The target is a PEP-CTERM protein-sorting domain-containing protein from Burkholderiales.

Target sequence: MKLATLALALGLASPAFAAAPLSVDFEKNWSYGDEVANTYAADGVTFTNVLGLSNDANFSYFGNAPSPLGVAFVQLDGVVNTAAYMNVAAGVAGGLSFYYAGTDTATISAYSGLNGSGSLLGTITLTATGDYSTWSQKILSYSGTALSFDLTGTNGVAALDNISAVPEPSSIALLLAGGALVLARRRRA

Starting minibinder sequence: MYEFSIKEKLDIMRVAYRVVRQAFKIDDPEERKEAVRIFVSELYEKLNLGDLSDELAEEYYEKFLKAGNDIEKVGLELMEVIEEHYA

Co-folded model of the target and the binder:
């Protein structure tokens, strides 16, 4: 039986060339008006109408952020910019982890298509943390794979930081898929 | 003391940007002063601070001239004057 051939094929399919896991920490020095936009496009993540914010000598927007240099904040004008999104080309299965600080109720929704298109997969309601120096970690959980997250419901009230995919047992999923392939080959033999 | 939300601070910085990058590009001093007054009045409406008085409009213009092309310093002047008069 060709167990060595299977091992070689699995070796060639090694995840060393897989897309990087979603991880957006906004860690740069943002100037007023800077949009996050395509800053993370090389990582497969793009933003619509989301500002990057950093504290500077004259302005302190936030404190105690999980990553110290920058955060994301949605400020819409309600005329041209009426919605805000995070788009993830490879998709995010099962859930999104993030930190937030906010002064009022906010919402984030996951969608199966880009720019809030397709099916609504789930919504999280974020209660105020009190101020922009008190941060909480939350997970938006859903079934399926989201291509976008509608951030419009955070407009004017919540800052975000350290956005990542919920740790999925990708190594376990790959191990199980590899084990199933090996088992399927044994049964055929 | 008047506390600014992140949204209000960004609204202030938007006006500071317009003062430096738009109003201060106007060569005629009378038109330049009027543009500054209009931009600050729009901020006052957005922040629900009431009407911008002629006296405050003049104070802002004098302070912005001293700040020059420094957008962050113009934004700081906006915040400081609001804190002084509406705290």
């Amino acid at each position: 039986m060709k167990l060595a051939t299977l091992a070689l094929a699995l070796g060639l399919a090694s995840p060393a060339f897989a897309a990087a896991p979603l991880s957006v920490d906004f860690e740069k020095n943002w100037s007023y008006g800077d949009e996050v936009a395509n800053t993370y496009a090389a990582d497969g993540v793009t933003f619509t109408n989301v500002l990057g914010l950093s504290n500077d000598a004259n302005f302190s927007y936030f404190g105690n952020a999980p990553s110290p240099l920058g955060v994301a904040f949605v400020q819409l004008d309600g005329v041209v910019n009426t919605a805000a999104y995070m788009n993830v080309a490879a998709g995010v299965a099962g859930g999104l982890s993030f930190y937030y600080a906010g002064t009022d109720t906010a919402t984030i929704s996951a969608y199966s298509g880009l720019n809030g298109s397709g099916s609504l997969l789930g919504t999280i309601t974020l209660t105020a943390t009190g101020d922009y120096s008190t941060w909480s970690q939350k997970i938006l959980s859903y079934s399926g794979t989201a291509l976008s997250f509608d951030l419009t419901g955070t407009n004017g009230v919540a800052a975000l930081d350290n956005i990542s995919a919920v740790p999925e047992p990708s190594s376990i999923a790959l191990l199980l898929a590899g084990g199933a392939l090996v088992l399927a080959r044994r049964r055929r033999a | 003391m008047y506390e600014f939300s992140i949204k209000e601070k960004l609204d202030i910085m938007r006006v500071a940007y317009r003062v430096v990058r738009q109003a201060f590009k106007i060569d005629d001093p009378e038109e330049r002063k009027e543009a500054v007054r209009i931009f600050v009045s729009e901020l006052y409406e957005k922040l629900n601070l009431g009407d911008l008085s002629d006296e405050l409009a003049e104070e802002y213009y004098e302070k912005f001239l001293k700040a020059g092309n420094d957008i962050e310093k113009v934004g700081l002047e906006l915040m400081e004057v609001i804190e002084e008069h509406y705290a």

Every structure and outcome here is computed, so better and worse describe predictions about the interface, with no affinity measured.

We begin with two replacements in the binder's first helix, isoleucine 6 to valine and leucine 10 to asparagine. Ile6 rests against the target's Tyr61 and Tyr132, and Leu10 against its Tyr61 and Phe73. This variant scores below the starting design, which remains our reference. It cannot be placed reliably on the target. Shortening one hydrophobic side chain and making another polar probably leaves this aromatic surface poorly covered.

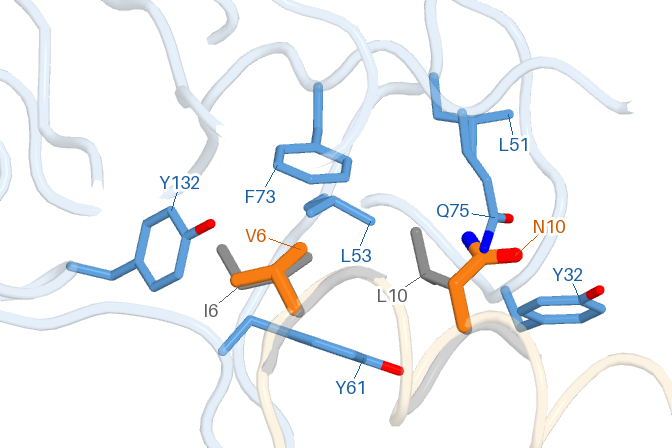
Isoleucine 6 to valine and leucine 10 to asparagine are overlaid on the reference pose, with old side chains gray, new ones orange, and target residues, including Tyr61, Phe73 and Tyr132, blue. Only one of the repeated predictions is pictured each time, with dashes for its possible hydrogen bonds; the text goes by what most predictions agree on, which may be fewer bonds.

Next come lysine 7 to leucine and methionine 13 to glutamate. Lys7 has no lasting contact, while Met13 lies against the target's Tyr32 and Phe59. The pair is predicted to diminish binding. No dependable pose emerges, but burying a carboxylate between aromatic rings is a plausible cost.

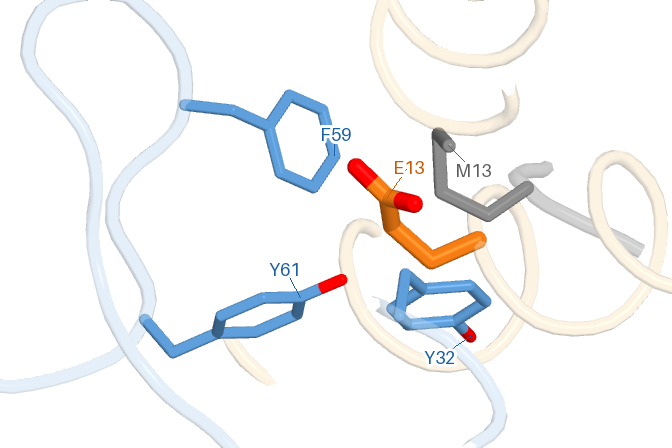
Methionine 13 to glutamate is shown beside target Tyr32, Phe59 and Tyr61.

Now take isoleucine 6 to lysine with tyrosine 17 to lysine. Ile6 touches target Tyr61 and Tyr132, and Tyr17, further along the helix, touches target Tyr32. The variant scores far above the start and becomes the reference. Lys6 keeps both tyrosine contacts and adds target Phe62, while Lys17 stays on Tyr32 and hydrogen bonds to the backbone of target Gln75. Other hydrogen bonds appear, from the binder's Leu10 backbone to target Gln75, from Arg21 to the backbone of target Gly33, and from Gln22 to target Asp77. Lysine may suit these sites because its carbon chain can lie along a ring while its tip reaches polar groups or water. We cannot credit either replacement alone.

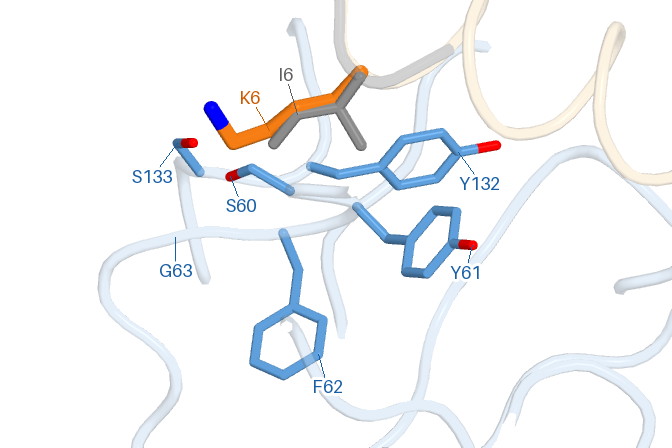
Isoleucine 6 to lysine appears near target Tyr61, Phe62 and Tyr132, with the old binder overlaid on the new pose.

In the fourth helix, we have glycine 75 to tyrosine and leucine 76 to asparagine. The binder's Gly75 makes no regular contact, and its Leu76 leans on target Asn58 and Phe59. Predicted binding diminishes sharply, and the binder's placement becomes uncertain. Asparagine may cover Phe59 poorly, or a tyrosine may not fit where glycine sits.

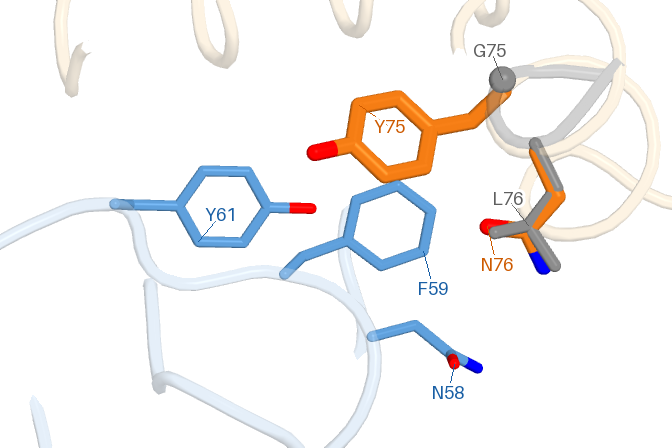
Glycine 75 to tyrosine and leucine 76 to asparagine are overlaid on the reference pose near target Asn58, Phe59 and Tyr61.

Back in the first helix, consider lysine 9 to valine and arginine 21 to serine. Lys9 lies along target Tyr61, and Arg21 hydrogen bonds to the backbone of target Gly33. This variant scores far below the reference. Without a trustworthy pose, we can only infer that the shorter side chains fail to reach their partners, or that valine unsettles the helix.

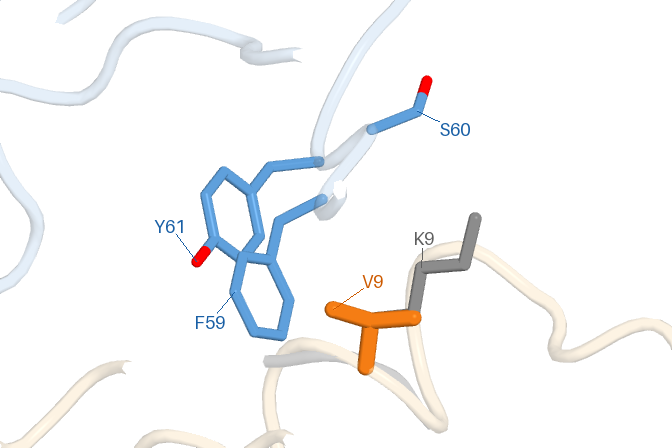
Lysine 9 to valine is superimposed on the reference pose beside target Phe59, Ser60 and Tyr61.

The next variant combines lysine 9 to glutamate, methionine 13 to arginine, valine 20 to alanine and serine 53 to threonine. Lys9 touches target Tyr61, Met13 sits among target Tyr32, Phe59 and Tyr61, and the other two have no regular partner. Together they are predicted to diminish binding greatly. Glu9 meets target Phe59 and bonds to the Ser60 backbone. Arg13 keeps its aromatic neighbours, adding a salt bridge to target Asp56 and a hydrogen bond to Tyr61. But the binder's Arg21 and Gln22 lose their hydrogen bonds, and its Glu72 leaves Phe59. Perhaps accommodating the new polar contacts shifts the helix at the expense of its far end.

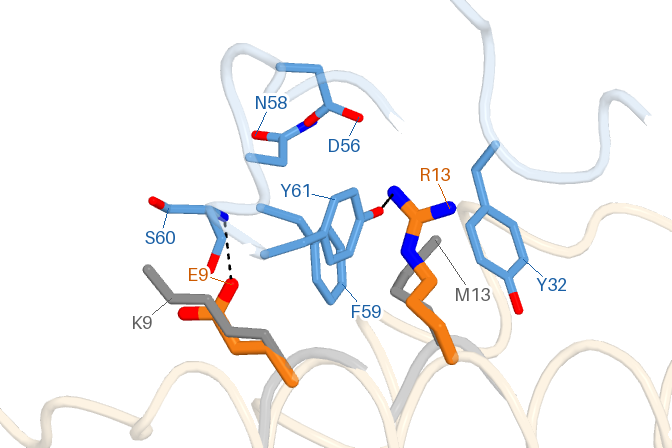
Methionine 13 to arginine and lysine 9 to glutamate are shown with target Tyr32, Asp56, Phe59, Ser60 and Tyr61.

What about methionine 13 to serine with lysine 17 to arginine? Met13 occupies that same aromatic cluster, and Lys17 touches target Tyr32 and bonds to the Gln75 backbone. The result falls far below the reference. Arg17 preserves both interactions. Ser13 touches target Tyr32 and makes hydrogen bonds with it and Tyr61, but the packing against Phe59 and Tyr61 is gone, and the binder's Leu10 loses target Leu53. The likelier cause is the missing hydrophobic bulk at position 13.

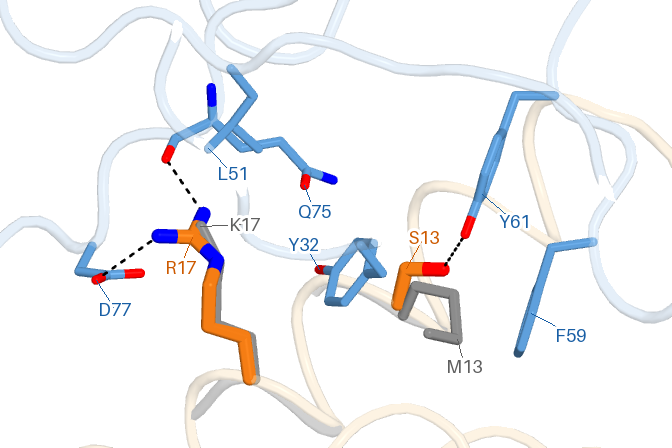
Methionine 13 to serine and lysine 17 to arginine appear with target Tyr32, Phe59, Tyr61 and Gln75.

Now we combine methionine 13 to arginine, lysine 17 to arginine, arginine 21 to alanine and tyrosine 60 to phenylalanine. Met13 and Lys17 hold the contacts just described, Arg21 bonds to target Gly33, and Tyr60, in the third helix, has no steady partner. A large loss of binding is predicted. Arg13 again pairs with target Asp56, but Arg17 only grazes the surface, Ala21 makes no lasting contact, and target Phe59 trades the binder's Glu72 for Lys9. The salt bridge apparently cannot make up for the lost bonds to the target's backbone.

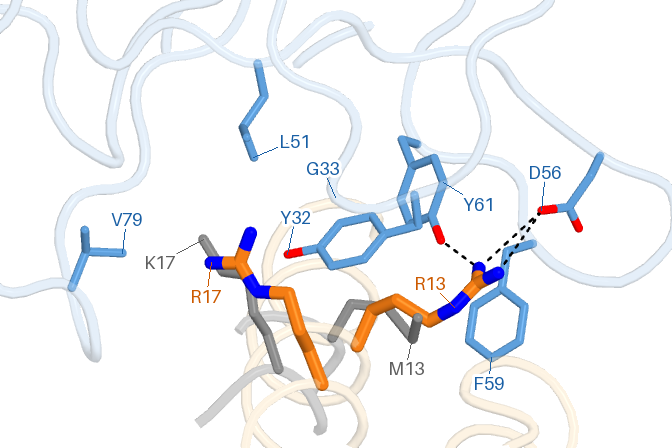
Methionine 13 to arginine and lysine 17 to arginine are drawn with target Tyr32, Gly33, Asp56, Phe59 and Tyr61.

Next are aspartate 51 to glutamate, in a binder loop, and tyrosine 60 to leucine. Neither original residue consistently touches the target. This variant is predicted to boost binding, and it becomes the reference. The new side chains make no steady contact either, and the binder's Lys7 loses a contact with target Tyr132. The contacts do not explain the gain.

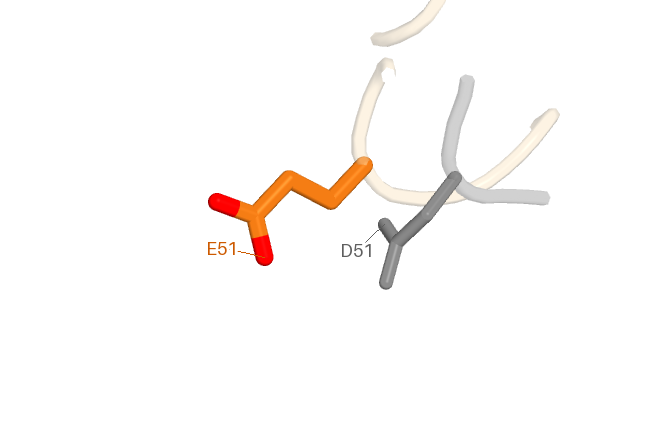
Aspartate 51 to glutamate is shown, with no target residue near enough to draw.

Consider lysine 17 to tyrosine, arginine 21 to lysine, glutamine 22 to glutamate and isoleucine 38 to glutamate. The first three hydrogen bond to target Gln75, Gly33 and Asp77, respectively, while Ile38, in the second helix, has no regular contact. The combination scores far below the reference. Tyr17 lies against target Tyr32, Gly33, Leu51 and Gln75 without the backbone bond, Lys21 disengages, and Glu22 puts a negative charge beside Asp77. The binder's Leu10, Arg14 and Glu72 also lose hydrogen bonds. Charge repulsion and a broken polar network probably both contribute.

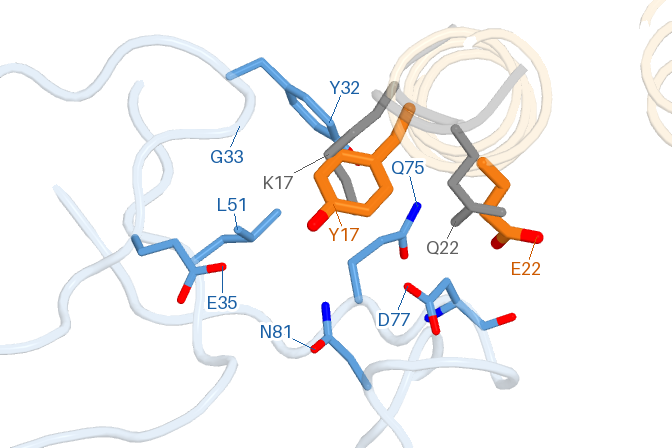
Lysine 17 to tyrosine and glutamine 22 to glutamate appear near target Tyr32, Gly33, Leu51, Gln75 and Asp77.

Another variant pairs arginine 21 to lysine with lysine 46 to alanine. Arg21 touches target Gly33 and bonds to its backbone, and Lys46, in the second helix, has no steady partner. Predicted binding is about unchanged, so the reference stays. Here Lys21 keeps the backbone bond, suggesting that either long, basic side chain can serve.

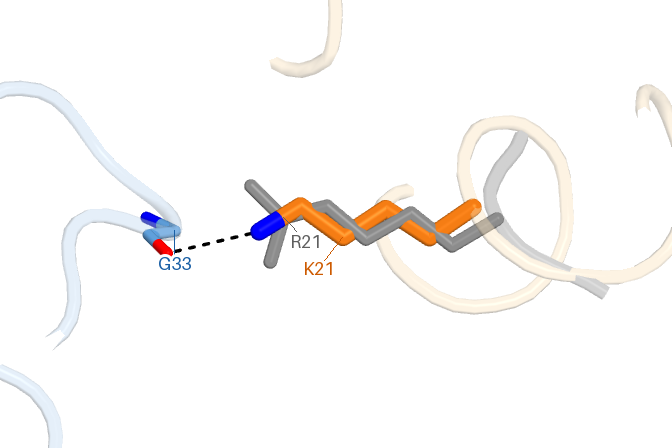
Arginine 21 to lysine is shown beside target Gly33.

Now come tyrosine 2 to arginine and lysine 17 to arginine. Tyr2 sits in a loop without lasting target contact, while Lys17 engages target Tyr32 and the Gln75 backbone. The variant scores about level with the reference and is not carried forward. Arg17 keeps those interactions and adds hydrogen bonds to Tyr32 and Gln75 and a salt bridge to target Asp77. The binder's Lys7 regains target Tyr132, while its Glu72 leaves target Phe59. Arginine seems acceptable at position 17, which points toward serine 13 as the trouble in their earlier pairing.

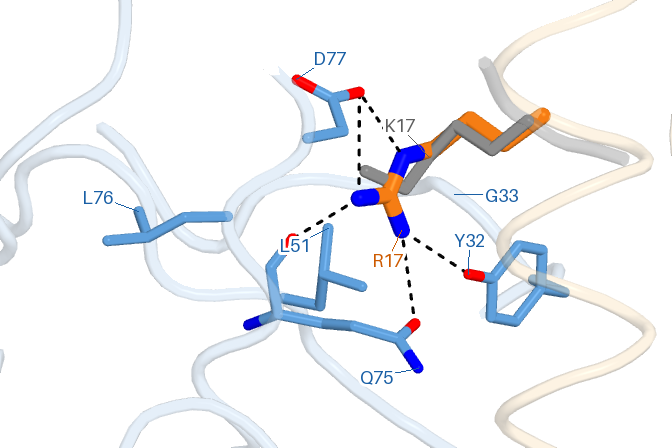
Lysine 17 to arginine is drawn with target Tyr32, Gln75 and Asp77.

Take lysine 7 to glutamate with arginine 21 to serine. In this reference, Lys7 touches target Thr103, and Arg21 bonds to target Gly33. These replacements are predicted to diminish binding. Glu7 still touches Thr103, but Ser21 loses Gly33, and the binder's Lys17 picks up contact with that glycine while giving up its bond to target Gln75. Serine is probably too short, though the charge reversal at position 7 may also matter.

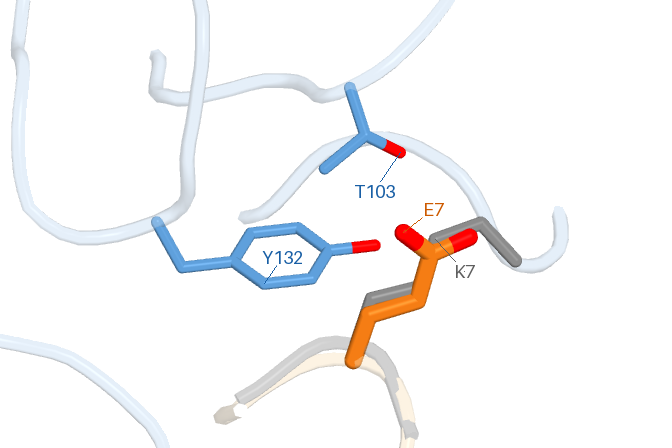
Lysine 7 to glutamate appears beside target Thr103 and Tyr132.

Next we have valine 19 to threonine, phenylalanine 39 to tyrosine, lysine 46 to alanine and leucine 56 to isoleucine. These lie across the first three helices, and none regularly touches the target. The variant scores above the reference and replaces it. The new residues also lack steady contacts. Elsewhere, the binder's Lys9 gains target Phe59 and its Leu10 gains target Tyr32, while its Glu72 loses target Asn58 and Phe59. The helices may settle a little differently, but no single replacement can take the credit.

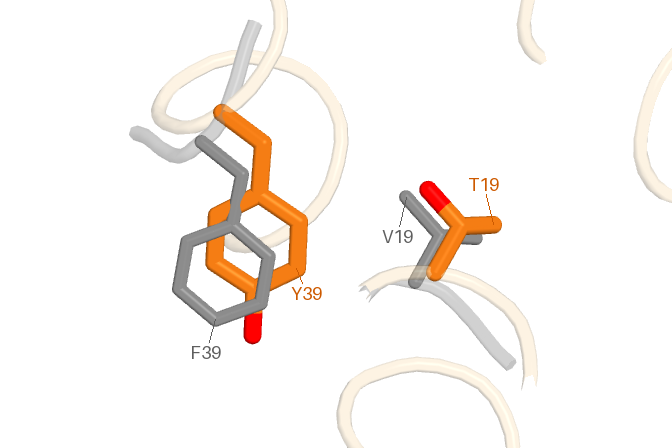
Valine 19 to threonine and phenylalanine 39 to tyrosine are shown, with no target residue within drawing range.

Now consider leucine 10 to tyrosine and arginine 21 to asparagine. Leu10 nestles among target Tyr32, Leu53, Tyr61, Phe73 and Tyr132, with its backbone bonded to Gln75, and Arg21 holds target Gly33. This variant scores far below the reference and has no reliable placement. Tyrosine may overfill the leucine's pocket, and asparagine may fall short of Gly33.

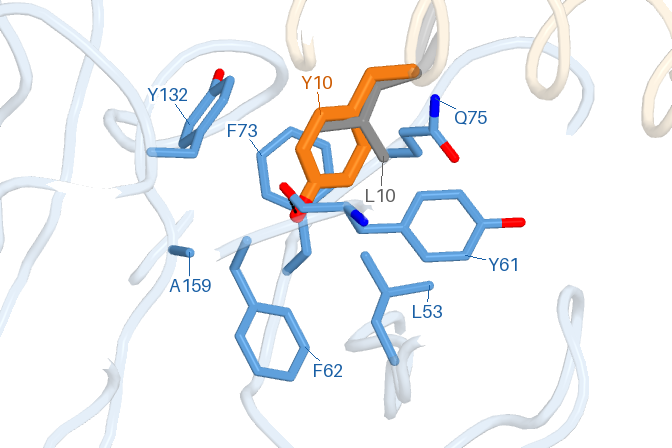
Leucine 10 to tyrosine is overlaid on the reference pose among target Leu53, Tyr61, Phe73, Gln75 and Tyr132.

The best design therefore carries Lys6, Lys17, Thr19, Tyr39, Ala46, Glu51, Ile56 and Leu60. It scores far above the start, and its interface is predicted with confidence.

Final sequence: MYEFSKKEKLDIMRVAKRTVRQAFKIDDPEERKEAVRIYVSELYEALNLGELSDEIAEELYEKFLKAGNDIEKVGLELMEVIEEHYA

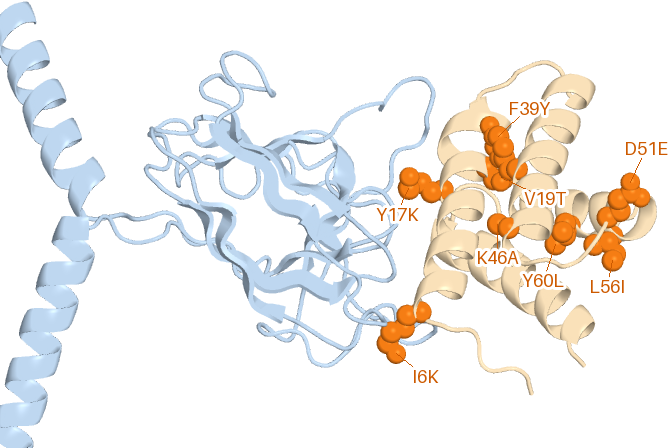
The final complex shows the target in pale blue and the binder in pale orange, with side chains that differ from the start as orange spheres.

So what does this target want? The predictions favor a first helix that covers the target's aromatic surface with aliphatic side chains. At its centre, leucine at binder position 10 fills the pocket by target Tyr61 and Phe73, and methionine at 13 spans target Tyr32, Phe59 and Tyr61. Lysines at 6 and 9 lie along the neighbouring rings. From the fourth helix, the binder's Leu76 and Met79 cover target Phe59, and its Ile71 meets target Tyr32.

Further along the first helix, the predictions favor long, basic side chains that reach the target's loop backbone: Arg14 to target Leu76, lysine or arginine at 17 to target Gln75, and arginine or lysine at 21 to target Gly33. Target Asp77 pairs with the positive charge at 17 and sits beside a neutral glutamine at 22.

The warnings come from combined replacements, so each is an inference. The predictions disfavor small polar or bulky aromatic residues at binder position 10, charged or small residues at 13, short side chains at 21, an acid at 22, valine or glutamate at 9, and added bulk at 75 with a polar residue at 76. Replacements outside the interface can help, but new salt bridges and hydrogen bonds do not appear to pay when they cost the central packing or the bonds to the target's backbone.